The target was the DUF6894 domain-containing protein from Microvirga.

Target sequence: MPWFYRHIRQGDQLIHDTDGIELTDLDADRADALEGIRDILAEAIKRGNDVPLDDAIVITNKAGRELMTIPFIEALPPRLRGAA

Starting minibinder sequence: MSEEERKKAALQKLFREIMKLFRELLAEGVKEGEISPKEARRLHRSFKILLRMSKTGPVPVIRAFKEKVRRASVEAIPSLVEEAGELAEAIKKQ

This is the structural model for those sequences.
């Protein structure tokens, strides 16, 4: 099974994932990453904290090749993305 | 190696140690039946993201958080995830 690395983009900084995760394919990694983002956004809302919508997860392979980017805002339902 | 690179290396080591301690705590919780394997996976995923969002924080603050994780029992797992979120938010606002 392939390894995926989920780096975090904050502004101009990319915070590297040195651990990675082994999942069946990129679709599986994307789905899992979205669930993690949703958990974080939901908890921030519940506590009244800043909701980090400007951050993103950048998924790479082991060689560091960028496979996709998931902006945190894309984890929200469509109607909430328009309000943001 | 520059002073900034030495600081980054120290933070990377601290984050690896924190993740190891948290994984051990989750494993203990699953073994004791206090959390399900599915819940442990969700908590691990959230904690890892939040900890990465804190990677630019001051070394003493991160070291203090490591000590909290090291001393924690299984019952503290939800509060550690909450505290990681608060840490990430505080560091982002600096």
């Amino acid at each position: 099974m392939p390894w995926f690395y989920r780096h975090i983009r904050q502004g101009d900084q990319l915070i590297h994932d040195t651990d990675g995760i082994e999942l069946t394919d990129l679709d599986a990694d994307r789905a899992d990453a979205l669930e993690g983002i949703r958990d974080i956004l939901a908890e921030a809302i519940k506590r009244g904290n800043d909701v980090p919508l400007d951050d993103a997860i950048v998924i790479t392979n082991k060689a560091g090749r960028e496979l996709m980017t998931i902006p945190f805002i894309e984890a929200l339902p469509p109607r909430l993305r328009g309000a943001a | 190696m520059s002073e900034e690179e030495r600081k980054k290396a120290a933070l990377q080591k601290l984050f690896r140690e924190i993740m190891k301690l948290f994984r051990e705590l989750l494993a203990e919780g699953v073994k004791e039946g206090e959390i399900s394997p599915k819940e442990a996976r969700r908590l691990h995923r959230s904690f890892k993201i939040l900890l990465r969002m804190s990677k630019t924080g001051p070394v003493p603050v991160i070291r203090a958080f490591k000590e909290k994780v090291r001393r924690a029992s299984v019952e503290a797992i939800p509060s550690l995830v909450e505290e990681a979120g608060e840490l990430a938010e505080a560091i982002k606002k600096q």

All structures and effects on binding were computed with a model rather than measured.

## Round 1: R45H

The starting design served as the first reference, the running best against which an edit was judged. R45H replaced a helix 2 arginine that lay against target Gly36 and formed salt bridges with Asp32, Glu35 and Asp39. The edit was predicted to impair binding and was dropped. The variant could not be placed reliably, but histidine, short and mostly neutral, probably could not span this acidic patch.

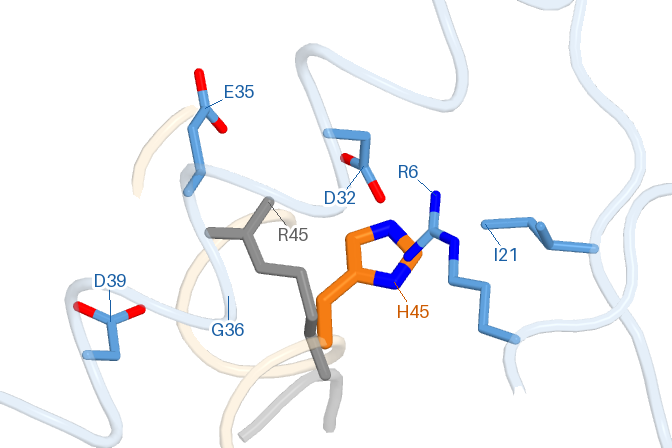
R45H near target Asp32, Glu35, Gly36 and Asp39, with the old side chain in gray, the new one in orange and target residues in blue. These views use one predicted model apiece and draw its polar contacts as dashes; the discussion ignores those that don't recur across predictions.

## Round 2: L50S

L50S put serine in place of a helix 2 leucine that rested against target Ile40. Predicted binding was weaker, and leucine stayed. No dependable structure emerged, though a small polar residue would likely leave this nonpolar surface uncovered.

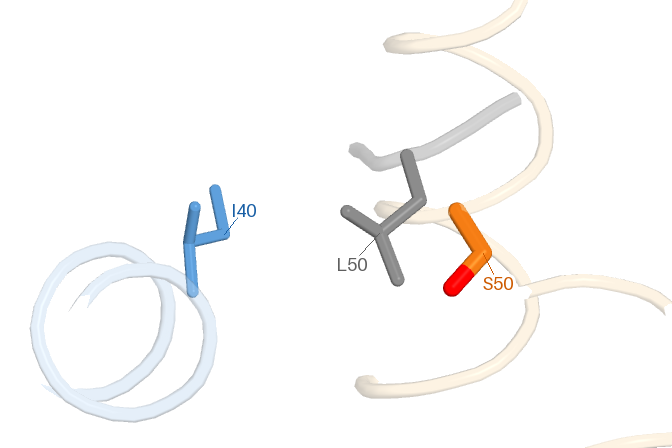
L50S beside target Ile40.

## Round 3: T56E

T56E altered a binder loop residue that only grazed target Gln13. The result was a predicted loss, so threonine was retained. The variant's contacts were uncertain; added negative charge may have been unwelcome near such an acidic target.

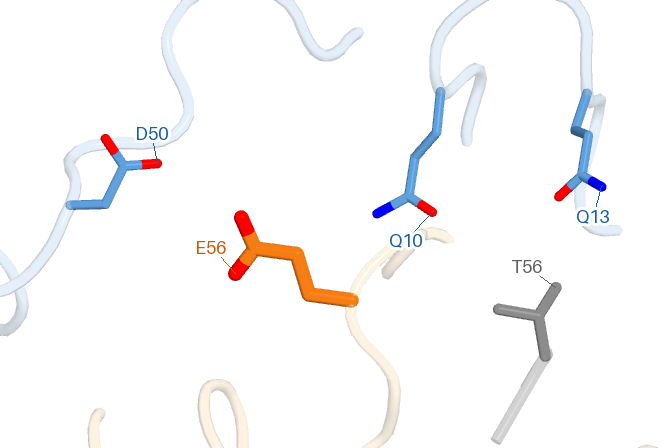
T56E laid onto the reference pose, with target Gln10, Gln13 and Asp50.

## Round 4: I49D

In helix 2, I49D changed an isoleucine seated against target Gly36 and Ile40. It was predicted to be damaging and was set aside. Although the complex was not modelled with confidence, burying a carboxylate against a nonpolar surface would plausibly be costly.

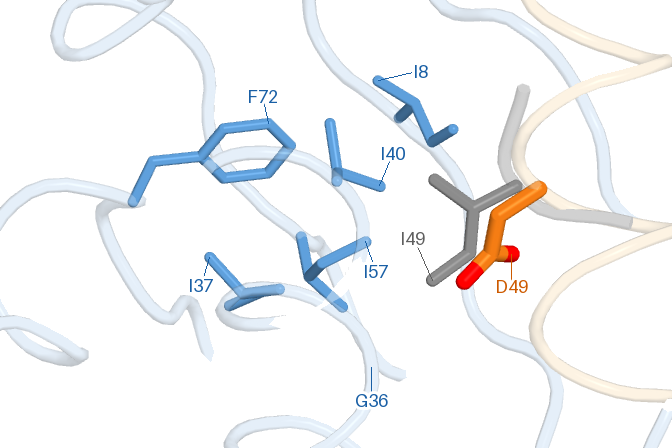
I49D among target Gly36, Ile37 and Ile40.

## Round 5: M53L

M53L replaced the helix 2 methionine that contacted target Ile8, Pro52 and Phe72. Predicted binding weakened, leaving the reference unchanged. The variant's position was unresolved. Since leucine is also hydrophobic, methionine's reach and flexible, unbranched shape may have mattered.

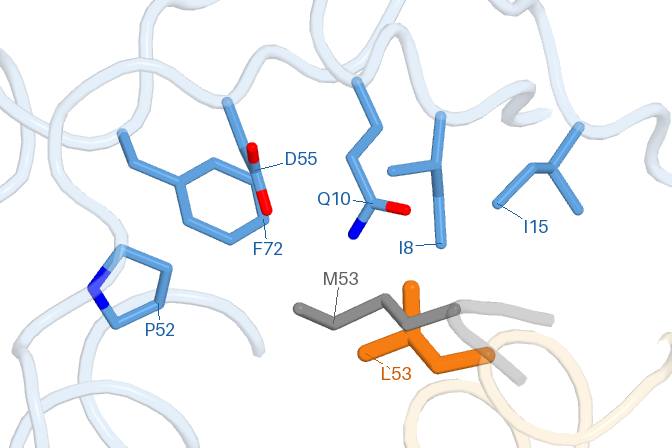
M53L with target Ile8, Pro52 and Phe72.

## Round 6: L50F

L50F introduced an aromatic ring where binder Leu50 met target Ile40. The edit was predicted to impair binding and was not kept. With no trustworthy arrangement of the two chains, the contacts offered no explanation.

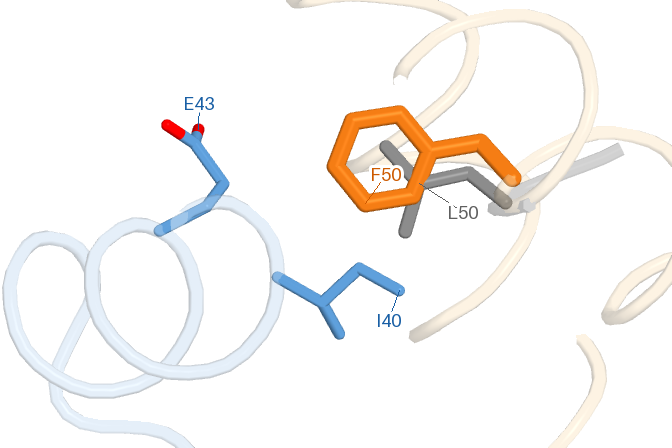
L50F next to target Ile40 and Glu43.

## Round 7: R42P

R42P substituted proline for a helix 2 arginine lying against target Asp39. A predicted loss followed, and arginine remained. No reliable complex was obtained. Proline lacks the backbone hydrogen that a helix uses, so it may have distorted helix 2 besides removing a complementary charge.

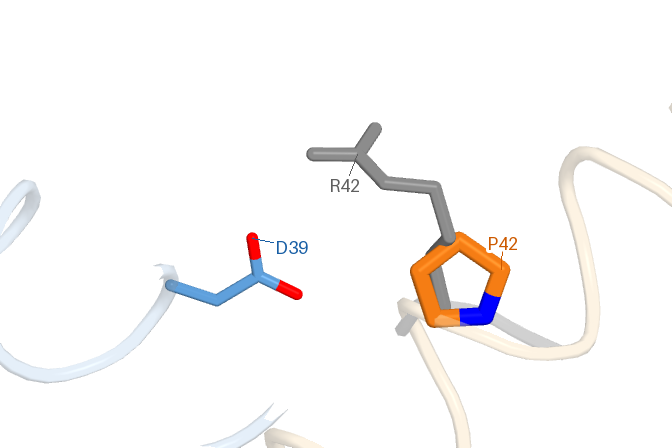
R42P beside target Asp39.

## Round 8: K92Y

On helix 4, K92Y replaced a lysine that formed a salt bridge with target Asp55. Predicted binding was weaker, and the edit was discarded. The tyrosine's contacts could not be assigned, but loss of the charge pair was a likely cause.

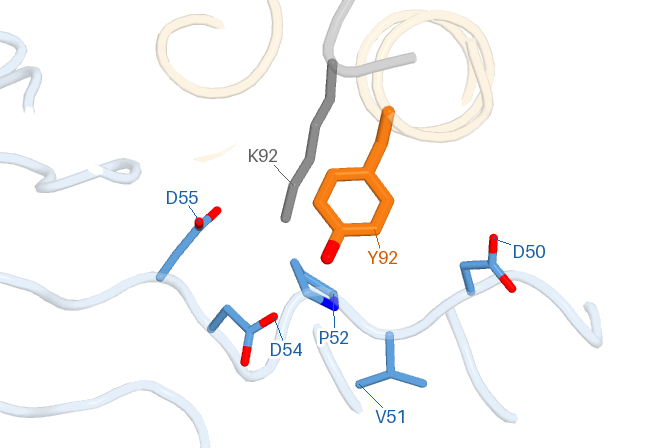
K92Y near target Asp50, Pro52 and Asp55.

## Round 9: I49Q

I49Q placed glutamine where binder Ile49 touched target Gly36 and Ile40. It was predicted to be damaging, so the reference stood. The binding geometry was uncertain. Taken with I49D, the result suggested that even an uncharged polar group suited this surface poorly.

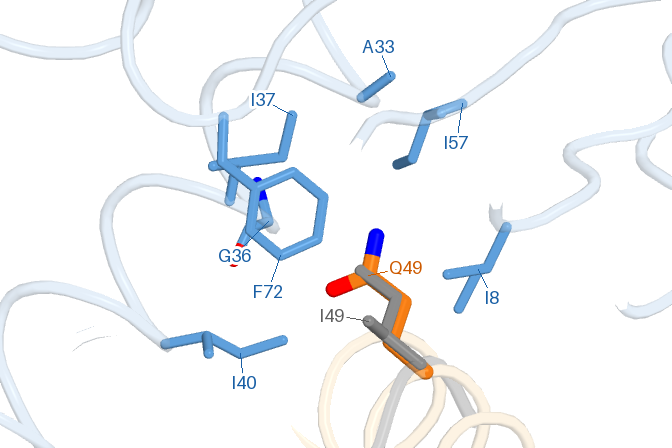
I49Q superimposed on the reference pose, with target Gly36, Ile37 and Ile40.

## Round 10: M53T

M53T shortened the binder side chain that reached target Ile8, Pro52 and Phe72. The edit brought a predicted loss and was dropped. The model settled on no clear placement; threonine was probably too short and polar to fill this hydrophobic site.

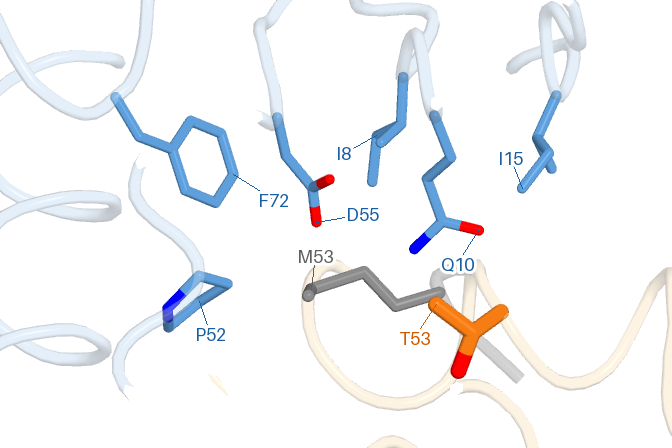
M53T overlaid on the reference pose, with target Ile8, Pro52 and Phe72.

## Round 11: I49W

I49W enlarged the binder residue facing target Gly36 and Ile40. It was predicted to impair binding, and isoleucine was retained. New contacts could not be established. A glycine lets helices approach closely, and tryptophan may have been too bulky for that gap.

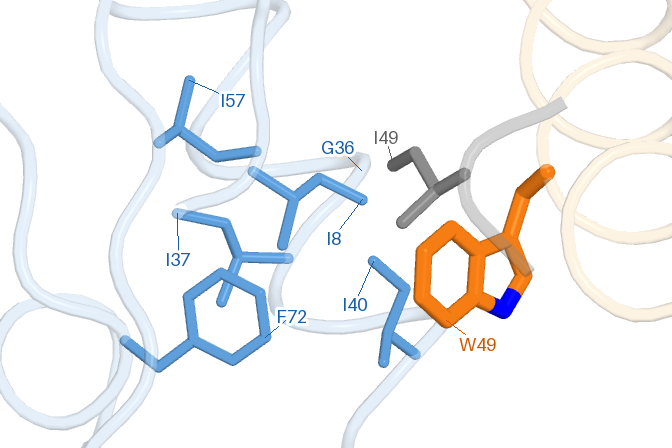
I49W among target Ile8, Gly36, Ile40 and Phe72.

## Round 12: M53H

M53H set histidine where binder Met53 met target Ile8, Pro52 and Phe72. Predicted binding was weaker, so methionine stayed. The modelled complex was unreliable, but a rigid, polar ring seemed a poor match for these nonpolar neighbours.

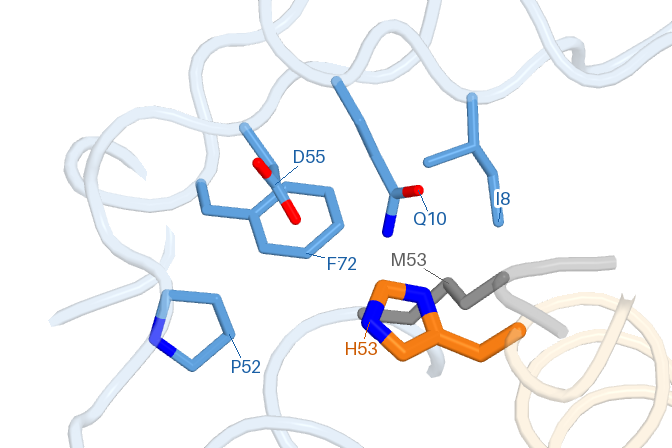
M53H near target Ile8, Pro52 and Phe72.

## Round 13: M53R

M53R exchanged the same binder methionine, in contact with target Ile8, Pro52 and Phe72, for arginine. This was predicted to be damaging and was not carried forward. No well-defined binding mode resulted. Arginine offered length and flexibility, but presumably at the price of a charge in hydrophobic surroundings.

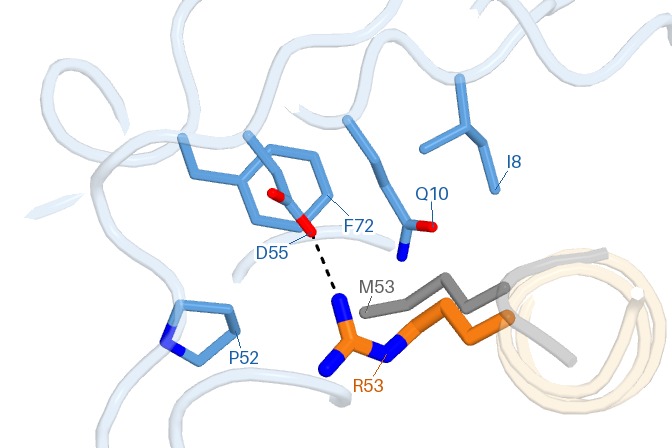
M53R with target Ile8, Pro52, Asp55 and Phe72.

## Round 14: R45K

R45K put lysine in place of the binder arginine that bridged target Asp32, Glu35 and Asp39. The outcome was a predicted loss, and the starting design remained the reference. The lysine could not be located with confidence. Positive charge alone appeared insufficient, perhaps because arginine's broad guanidinium group engages several carboxylates more readily than a single amine does.

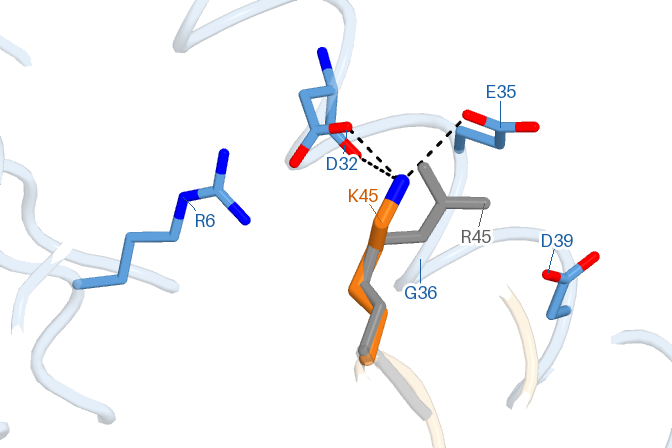
R45K facing target Asp32, Glu35 and Asp39.

## Round 15: L50Y

L50Y installed tyrosine where binder Leu50 leaned on target Ile40. The edit was predicted to improve binding, and the variant became the reference. Tyr50 kept the Ile40 contact, while binder Arg45 lost its close packing with target Asp32. Given the predicted loss with phenylalanine, the hydroxyl seemed important, possibly because it suited a partly exposed ring. No hydrogen bond to the target appeared, however, so the contacts did not explain the difference.

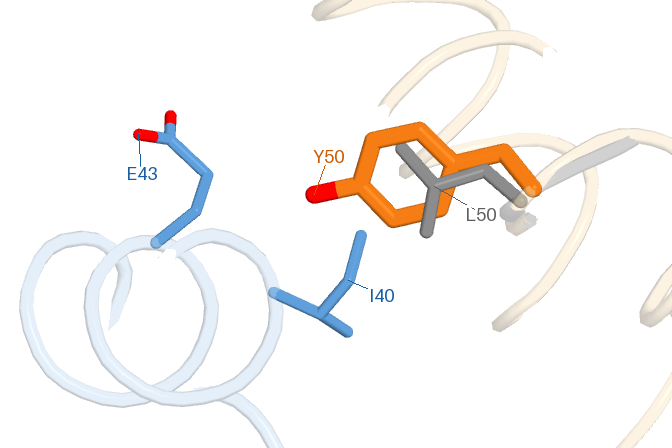
L50Y next to target Ile40 and Glu43.

## Round 16: R52T

R52T replaced a helix 2 arginine that lay against target Ile8 and Asp17 and formed a salt bridge with the latter. Predicted binding was much stronger, and the edit joined L50Y in the reference.

Thr52 gave up the salt bridge but nestled against target Ile8, Ile15 and Asp17. Binder Lys48 gained packing and a salt bridge with target Asp19. Binder Arg45 regained its packing with target Asp32 but lost its bridge to Asp39, and binder Lys55 no longer rested on target Ile15. A compact, branched residue probably fitted the two target strand isoleucines better than arginine did, and may have let its neighbours resettle.

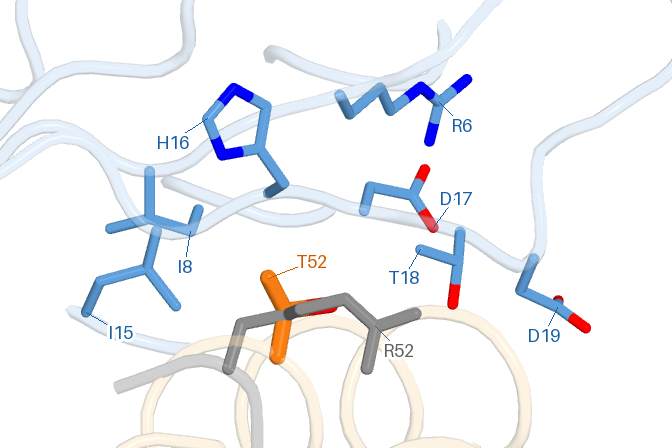
R52T with target Ile8, Ile15, Asp17 and Asp19.

## Round 17: T52S

T52S removed a methyl group from binder Thr52, which contacted target Ile8, Ile15 and Asp17. The predicted loss was large, and threonine was kept. Ser52 merely brushed the two isoleucines. Binder Met53 lost target Ile8 and gained Pro52, while binder Lys48 switched its salt bridge from target Asp19 to Asp17. Binder Lys55 lost a hydrogen bond to target Thr18, and binder Lys92 gained a bridge to target Asp50. The methyl group thus appeared to seat this part of the helix, something small size alone did not achieve.

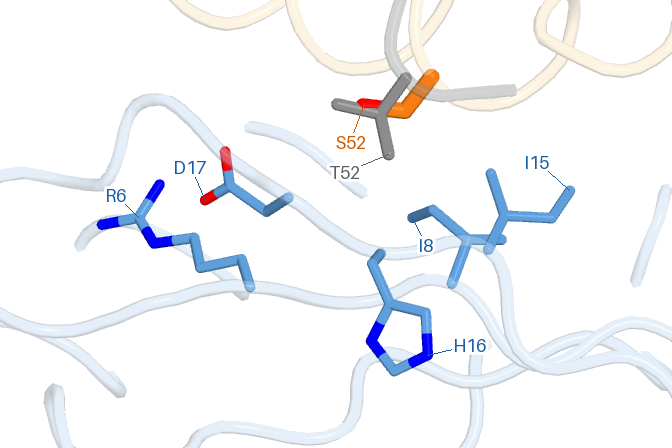
T52S near target Ile8, Ile15 and Asp17.

## Round 18: R45Y

R45Y replaced binder Arg45, which now lay along target Asp32, Glu35 and Gly36, paired with both acids and hydrogen-bonded to the Asp32 backbone. The edit was predicted to impair binding severely and was rejected. No credible placement was found. As with histidine and lysine, the likely cost was the network of bonds that arginine supplied.

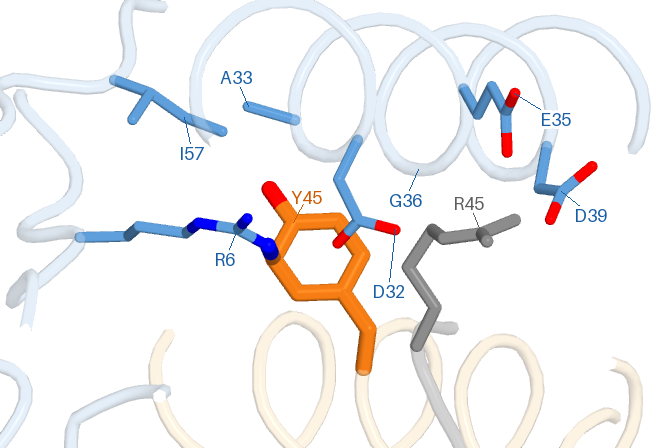
R45Y among target Asp32, Glu35, Gly36 and Asp39.

## Round 19: R41Y

R41Y changed a helix 2 arginine that had no consistent contact with the target. It was predicted to be advantageous and entered the reference. Tyr41 lay against target Asp32 and formed a hydrogen bond with it. Binder Arg45 lost its packing with Asp32 but recovered the salt bridge to target Asp39. The tyrosine probably extended the interface while allowing Arg45 to engage all three acids.

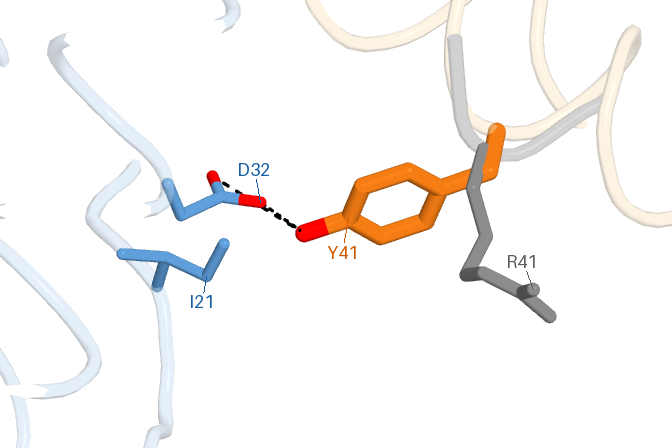
R41Y beside target Ile21 and Asp32.

## The resulting design

The best design carried R41Y, L50Y and R52T. Its interface was modelled with confidence, and its predicted binding was much stronger than that of the starting design.

Final sequence: MSEEERKKAALQKLFREIMKLFRELLAEGVKEGEISPKEAYRLHRSFKIYLTMSKTGPVPVIRAFKEKVRRASVEAIPSLVEEAGELAEAIKKQ

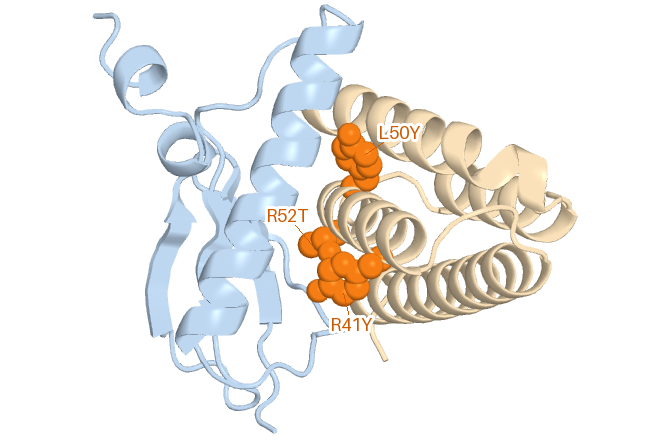
The whole final complex, with the target in pale blue, the binder in pale orange and the R41Y, L50Y and R52T side chains as orange spheres.

## What the predictions favored

Binder helix 2 carried most of the interface, and the predictions favored closely fitted side chains at its centre. These were isoleucine at 49 against target Gly36 and Ile40, tyrosine at 50 against Ile40, threonine at 52 against Ile8 and Ile15, and methionine at 53 against Ile8 and Phe72. For the target's acidic helix, they favored arginine at binder position 45, spanning Asp32, Glu35 and Asp39, with tyrosine at 41 bonding to Asp32.

Complementary polar groups surrounded this centre. Binder Arg42 and Lys92 paired with target Asp39 and Asp55, respectively, and each was preferred to the one alternative tried. Binder Arg23 and Lys48 met target Asp19, binder Lys55 met target His16 and Thr18, and binder Glu82 and Glu89 met target Arg47 and Asn49, although none of these positions was varied.

The predictions argued against polar or very bulky residues at binder position 49, serine or phenylalanine at 50, serine or arginine at 52, proline at 42 and glutamate at 56. Even the conservative edits R45K, M53L and T52S weakened predicted binding, suggesting that this target rewards exact side-chain shape as well as matching charge and polarity.